Side-chain replacements in a nanobody against a DUF167 protein

The starting design was a nanobody (VHH) with all three CDR loops resting on its target, a DUF167 domain-containing protein from Ferrimicrobium sp. All structures and outcomes here are model predictions, and none has been checked by experiment.

Target sequence: MSEIDASLATMEDRTEEMVDLHVVVRPGRRIERLSRLSDGSLGVEVRARPIEGKANEATTALIAHVGGVPKSSVVLVAGPSARHKVVRVPKRCADRIHEVLPVVDIR

Starting nanobody: QVQLQESGGGLVQAGGSLRLSCAASGRTLGLLIMGWFRQAPGTEREFVAAISWLSGSTYYADSVKGRFTISIDKAKNTVYLQMNSLKPEDTAVYYCAADYTGDFDERPDYWGQGTQVTVSS

Backbone model:
Amino acid sequence: MSEIDASLATMEDRTEEMVDLHVVVRPGRRIERLSRLSDGSLGVEVRARPIEGKANEATTALIAHVGGVPKSSVVLVAGPSARHKVVRVPKRCADRIHEVLPVVDIR
Amino acid sequence: QVQLQESGGGLVQAGGSLRLSCAASGRTLGLLIMGWFRQAPGTEREFVAAISWLSGSTYYADSVKGRFTISIDKAKNTVYLQMNSLKPEDTAVYYCAADYTGDFDERPDYWGQGTQVTVSS
């Protein structure tokens, strides 16, 4: 019974709504920061060096941490440049980020 | 939604040490940074130290570098400030603070009630 129940819960979780977040990444920063930009994208500052694999790992980890979801549920789905990426997350992650972070102006 | 409880303040002679604690409770999932500010009478509240919940990176005001050490016990949701070589000018109310973003040095969203530290000469 518990194994069948776990399988059903897993199938239901796999149908959870996912949303795409547009992300602007600044690697090599002194402090970690996540912010909501006025254009609707997500500003990400990470300490990781601008070696793409390292910055990508730090970006997904920071988003997952603030959004309160497992790192594995946050997927980098597009990154045509080192700074501009699309990250796919569970809707509850995006909702949590929007709940806890104010919109800021980036000058 | 996040509650911060400080402890460990008190009266100490110059050159002495104190260890402050700040326990976080409530809706702590996703907190990114915690740390300490202090305010002496007639002055503005000033940044003392902070630590990242995610990376463990530490940050210090120049006035306390080498004397104060911030640390974290993730299992207890608790941040510590070890204060050594205390001076009378360290006398202040020390406030624990926390935030979901790295904008900690401007204005954190969550504050404790403060604990008094008094350093006598």
């Amino acid at each position: 019974m518990s194994e069948i129940d776990a399988s059903l819960a897993t199938m239901e979780d796999r149908t959870e709504e996912m949303v795409d977040l547009h992300v602007v990444v600044r690697p090599g920063r002194r402090i970690e920061r996540l912010s909501r930009l006025s254009d609707g994208s997500l500003g990400v500052e990470v300490r990781a060096r601008p070696i793409e694999g390292k910055a990508n790992e730090a970006t997904t980890a920071l988003i997952a941490h603030v959004g309160g979801v497992p790192k594995s549920s946050v997927v980098l789905v597009a990154g045509p440049s080192a700074r501009h990426k699309v990250v796919r997350v569970p809707k509850r992650c995006a909702d949590r980020i929007h709940e806890v972070l104010p919109v800021v102006d980036i000058r | 939604q996040v509650q911060l409880q400080e402890s460990g303040g008190g009266l100490v002679q110059a050159g002495g040490s104190l260890r402050l604690s700040c326990a976080a409770s409530g809706r702590t999932l996703g907190l990114l940074i915690m740390g300490w500010f202090r305010q002496a009478p007639g002055t503005e509240r000033e940044f003392v130290a902070a630590i990242s919940w995610l990376s463990g990176s530490t940050y210090y005001a120049d006035s306390v570098k080498g004397r104060f050490t911030i640390s974290i016990d993730k299992a207890k949701n608790t941040v510590y400030l070890q204060m050594n070589s205390l001076k009378p000018e360290d006398t202040a109310v020390y406030y624990c603070a926390a935030d979901y973003t790295g904008d900690f040095d401007e204005r954190p969203d969550y504050w404790g009630q403060g604990t008094q530290v008094t350093v006598s000469s």

Residues are numbered sequentially along each chain, without an antibody numbering scheme. CDR1 lay against the target's helices around L62, H65 and R96. CDR2 reached the same L62 and H65, along with the target's loop residues I31, E32 and R47. CDR3 spanned the target's strand at R33 and L34 and a helix end around V100. This design served as the first running best.

The first design carried R27→Y in CDR1 and, against the running best, was predicted to bind more weakly. The arginine had formed a salt bridge with the target's E99, despite lying near the like charge of target R96. The variant had no reliable pose, but a neutral tyrosine cannot form that bridge, which may explain the loss.

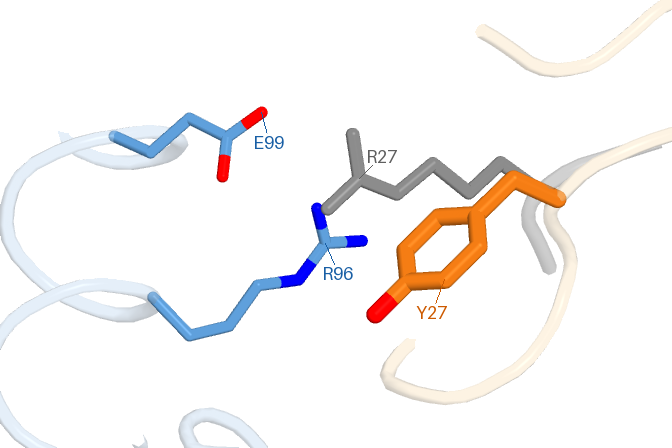
R27→Y overlaid on the earlier pose near target R96 and E99, with the old side chain gray, the new one orange and target residues blue. Throughout, dashed lines are the polar contacts of just the one model drawn; the text goes by what most predictions agree on, which may be fewer bonds.

All told, the next design, S55→D in CDR2, bound more weakly in the model. The serine had hydrogen-bonded to the target's E32. The variant could not be placed with confidence, though an aspartate beside that glutamate would plausibly be repelled.

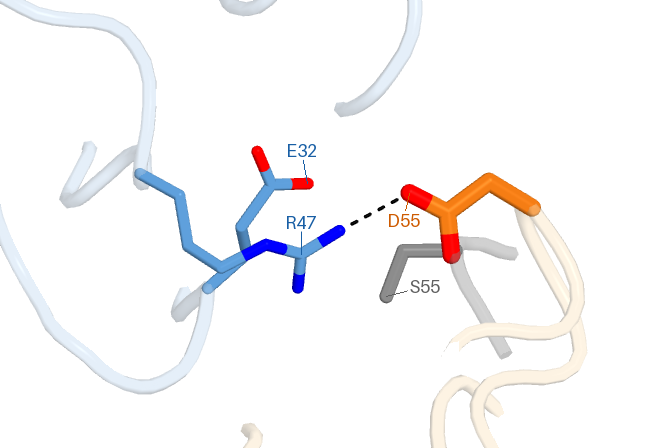
S55→D with target E32 and R47.

S55→L was evaluated at the same position, and its predicted binding was weaker than the running best's. Its pose was also uncertain. Leucine is bulkier and has no hydroxyl to offer the target's E32, so removing the charge problem was apparently not enough.

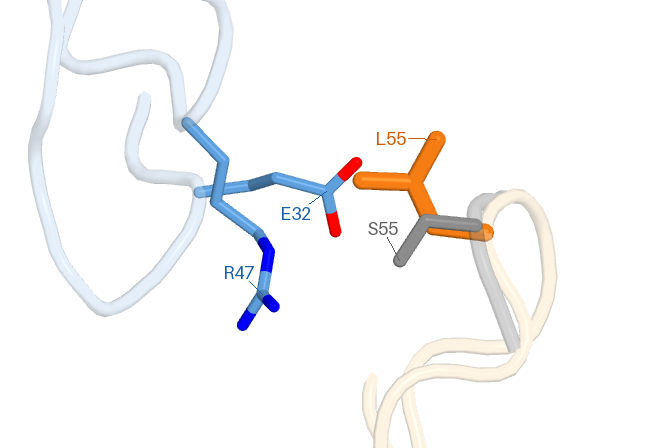
S55→L overlaid on the earlier pose, with target E32 and R47.

Owing to the paired replacements Y59→S in CDR2 and Y100→F in CDR3, the modelled complex weakened. Y59 had packed against the target's I31, while Y100 had hydrogen-bonded to target R96 and rested on target V100. With two changes and no dependable pose, neither could be singled out.

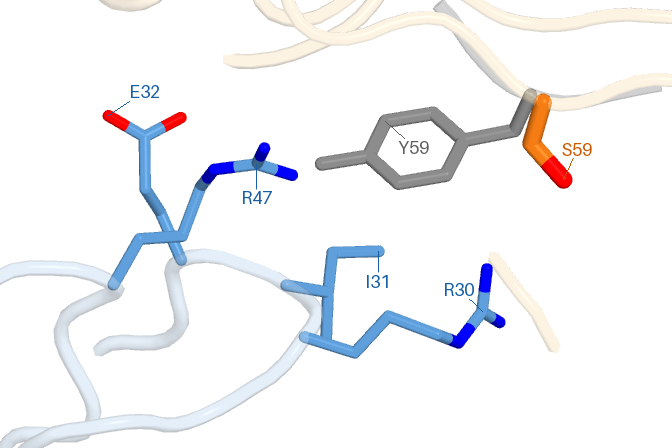
Y59→S overlaid on the earlier pose, with target R30, I31, E32 and R47.

For L32→N in CDR1, predicted binding was lower. The leucine had nestled against the target's E32 and L62. No convincing pose emerged, but a polar amide is probably a poor substitute beside a hydrophobic helix residue.

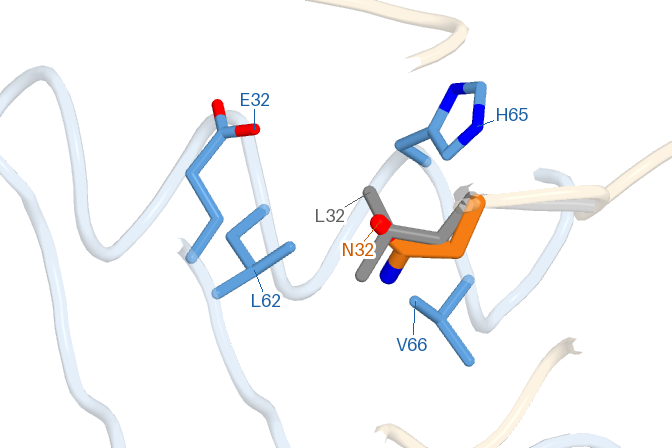
L32→N overlaid on the earlier pose, with target E32, L62, H65 and V66.

Y59→D, set against the running best, came out weaker in the prediction, and its placement was unsettled. Like serine before it, aspartate lacks the broad ring that had covered the target's I31, suggesting that this packing mattered.

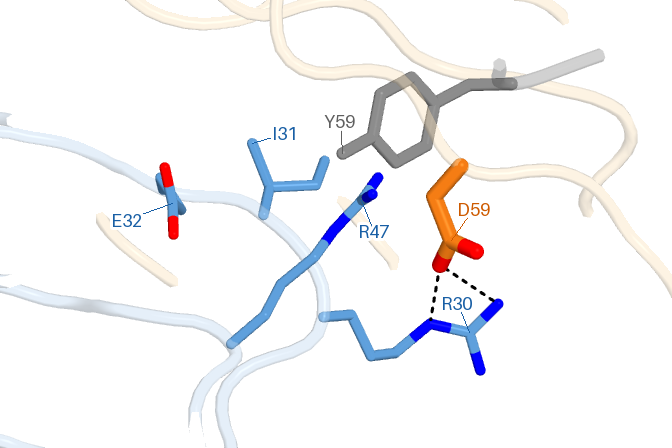
Y59→D with target R30, I31, E32 and R47.

Overall, the G102→E variant in CDR3 was predicted to bind more weakly. The glycine had only grazed the target's I31, E32 and R33. Without a trustworthy pose the cause remained open, although a long acidic side chain might crowd this spot or restrict the loop's backbone.

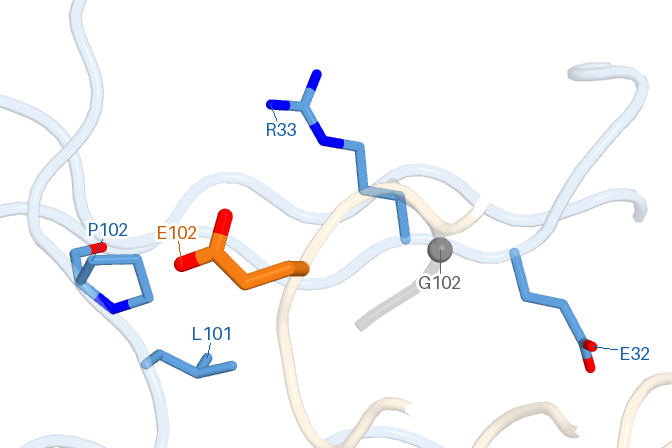
G102→E overlaid on the earlier pose, with target E32, R33, L101 and P102.

When L29→I in CDR1 was evaluated, it was predicted to bind more strongly than the running best, and it took over that role. Isoleucine kept the backbone hydrogen bond to the target's R96 but gave up leucine's packing on target G68. Elsewhere, the binder's G102 gained a backbone-to-backbone hydrogen bond with target E32. The local contacts did not explain the gain, which may have come from a small shift in how the loops sat.

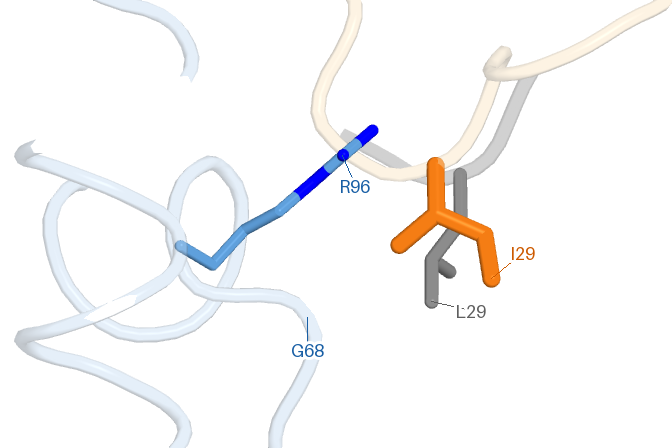
L29→I with target G68 and R96.

With D109→Q in CDR3, the modelled complex strengthened, and the replacement was carried forward. The aspartate had made no lasting contact, whereas glutamine hydrogen-bonded to the backbone of the target's V100. Helix ends often expose carbonyl groups, and glutamine's longer reach and ability to donate hydrogen bonds probably suited this one.

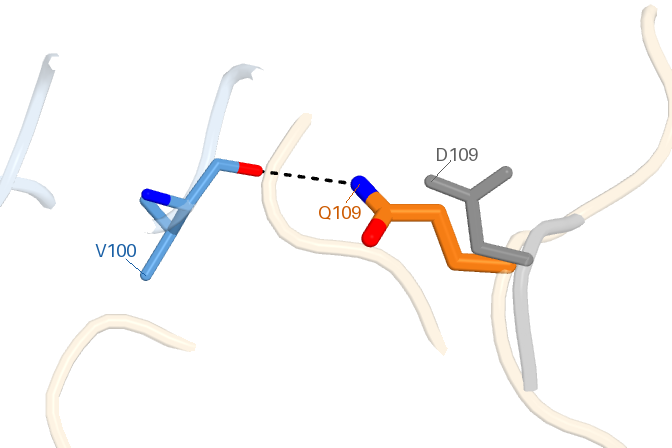
D109→Q with target V100.

For Y100→F, this time alone, computed binding was higher, and the design became the running best. The ring stayed on the target's V100 but, lacking its hydroxyl, lost the hydrogen bond to target R96. The binder's T101 gained a backbone-to-backbone hydrogen bond with target L34 and packing on target L101, while binder G102 lost its bond to target E32 and binder D103 stopped packing on target R33. CDR3 seemed to have resettled favorably. This cast suspicion on Y59→S in the earlier pair, although the background had since changed.

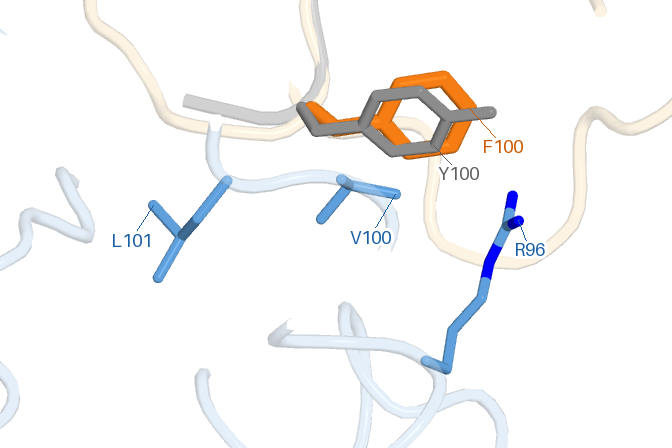
Y100→F with target R96, V100 and L101.

D103→E in CDR3 was predicted to be weaker than the running best. Aspartate had held a salt bridge with the target's R33, whereas glutamate merely packed against it. The charge was the same, so the extra methylene probably put the carboxylate out of position.

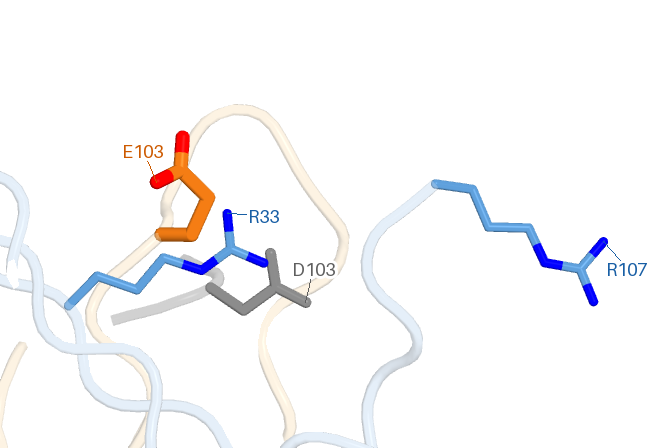
D103→E with target R33 and R107.

In sum, S55→D, repeated on the current background, bound more weakly in the model. This time there was a pose to read. The aspartate formed a salt bridge with the target's R47, but serine's hydrogen bond to target E32 gave way to a close approach of like charges. The binder's S52 also lost its bond to E32. The new bridge apparently could not repay those costs.

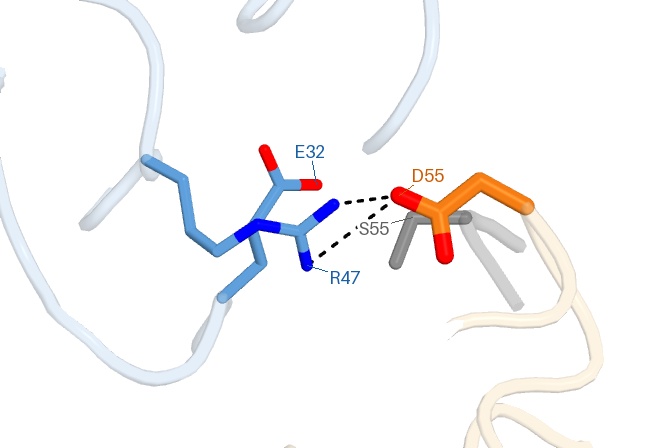
S55→D with target E32 and R47.

S55→T was evaluated together with R107→G in CDR3, and predicted binding fell below that of the running best. Threonine kept the hydrogen bond to the target's E32 and added packing against it, and binder D103 regained packing on target R33, but binder S52 lost its bond to E32. The binder's R107 had only brushed target D105, and glycine made no stable contact. Threonine's methyl group may have disturbed the arrangement around E32, but the two effects were not separated.

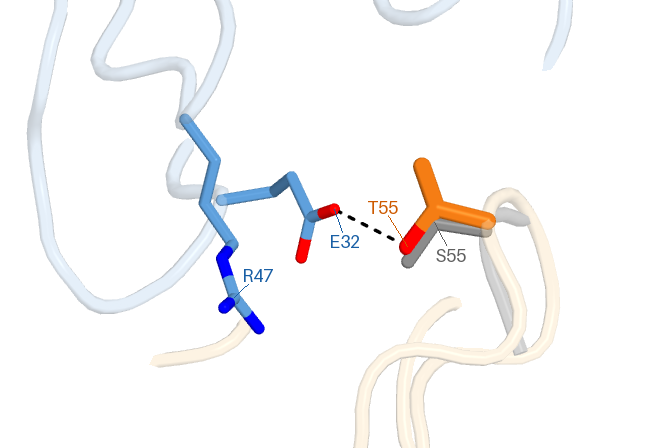
S55→T with target E32 and R47.

Owing to S55→T and D103→E together, the predicted complex weakened sharply. Threonine again bonded to and packed on the target's E32, and again the bond from binder S52 disappeared. The glutamate lost aspartate's salt bridge and scarcely reached target R33. Disturbing the contacts to both of these neighboring target residues probably compounded the damage.

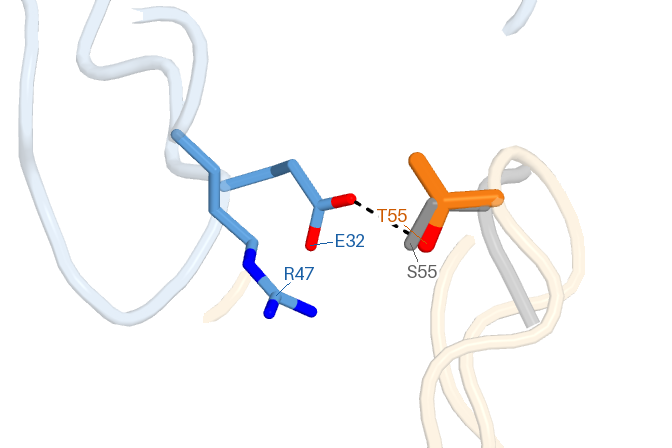
S55→T with target E32 and R47.

For M34→Q in CDR1 combined with D99→N in CDR3, predicted binding was higher, and both replacements were kept. Neither position had a persistent target contact before or after, although the binder's D103 recovered its packing on target R33. The contacts explained little. An indirect effect on loop shape was possible, and neither replacement could be credited alone.

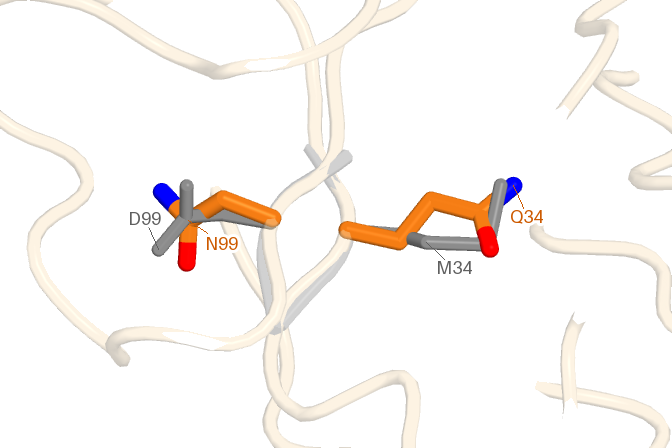
D99→N and M34→Q, with no target residue near enough to be drawn.

L32→Q, compared with the running best, was far weaker in the prediction. Leucine had packed on the target's L62, whereas glutamine hydrogen-bonded to the backbone of target L34 and lay against target V66. Meanwhile the binder's T101 lost both its backbone bond to L34 and its packing on target L101. The amide seemed to compete with CDR3 for the strand. Taken with the asparagine result, this suggested that the position suits a hydrophobic side chain.

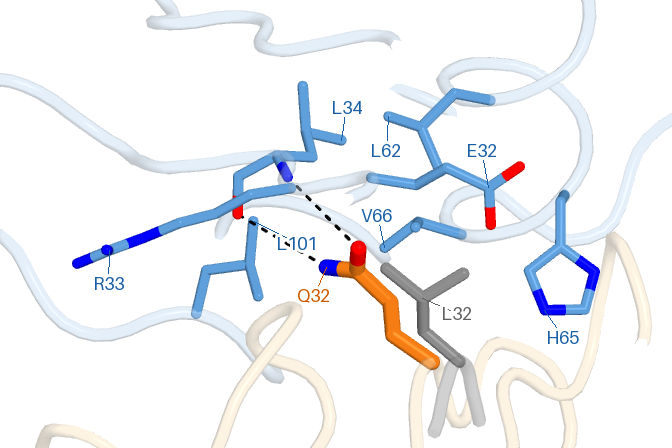
L32→Q with target E32, R33, L34, L62, H65, V66 and L101.

All told, the L54→A variant in CDR2 was expected to bind more weakly. Leucine had spanned the target's L62 and H65, but alanine reached only H65. A hydrogen bond that binder Y59 had by then formed with target R47 was lost too. The smaller side chain probably left the helix face poorly covered.

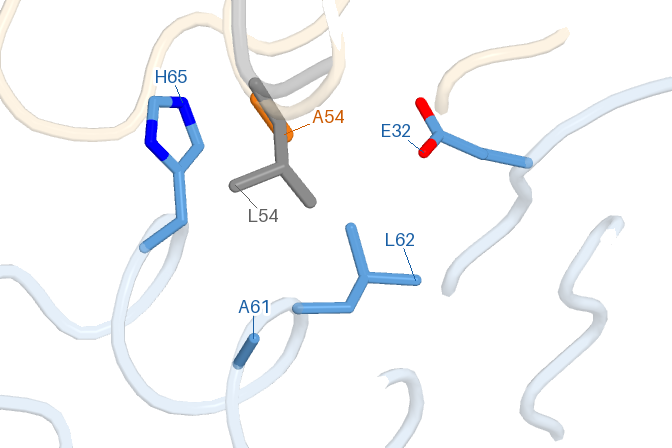
L54→A with target E32, A61, L62 and H65.

S57→H in CDR2 was evaluated with E106→G in CDR3. This design was predicted to bind more strongly than the running best and replaced it. Histidine preserved serine's hydrogen bond to the target's R47 and added packing against it, while binder Y59 lost its bond to that arginine. Binder position 106 had no sustained contact in either form. An imidazole ring can both accept a hydrogen bond and lie against arginine, a plausible source of the gain, but the glycine's contribution was not isolated.

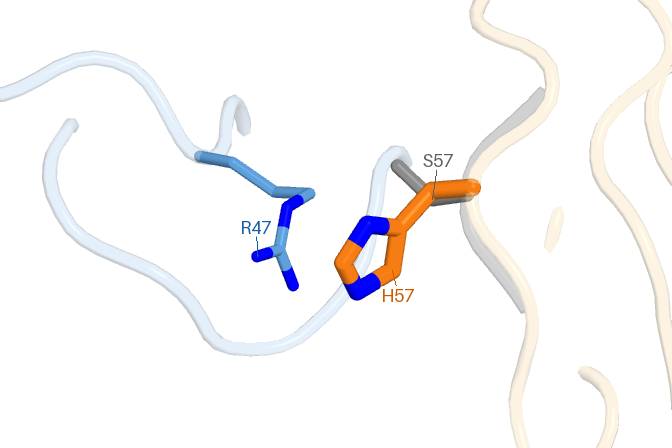
S57→H with target R47.

That design was the best overall, carrying L29→I, M34→Q, S57→H, D99→N, Y100→F, E106→G and D109→Q. Its interface was modelled with confidence, and its predicted binding was far stronger than the starting design's.

Final nanobody: QVQLQESGGGLVQAGGSLRLSCAASGRTIGLLIQGWFRQAPGTEREFVAAISWLSGHTYYADSVKGRFTISIDKAKNTVYLQMNSLKPEDTAVYYCAANFTGDFDGRPQYWGQGTQVTVSS

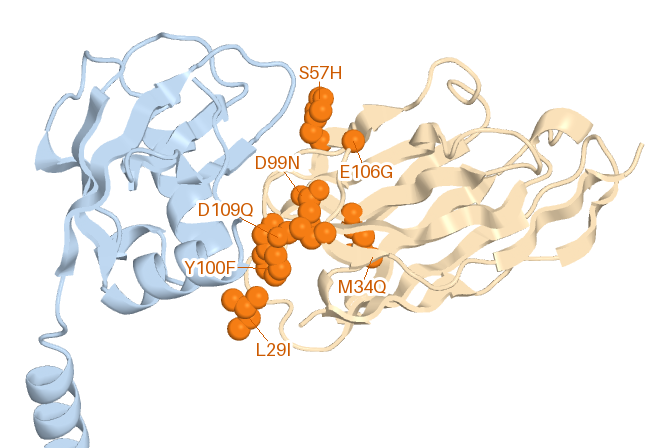
The final complex, with the target pale blue, the binder pale orange and side chains that differ from the start as orange spheres.

Against this target, the predictions favor hydrophobic packing surrounded by precisely placed polar groups. The binder's L32 and L54 cover target L62, and its aromatic Y59 and F100 rest on target I31 and V100, with binder F104 also meeting I31. Among polar contacts, they favor the small hydroxyls of binder S52 and S55 at target E32, the short acid of binder D103 at target R33, and the positive charge of binder R27 at target E99. They also favor glutamine at binder position 109 for the backbone of target V100 and, more tentatively, histidine at 57 for target R47. Backbone bonds from binder R27, I29, L31 and T101 complete the interface.

The predictions argue against polar amides at binder position 32, small side chains at 54 or 59, charge or added bulk at 55, tyrosine at 27, and glutamate at 102 or 103. Above all, they disfavor gaining a new contact at the expense of those that neighboring residues already make.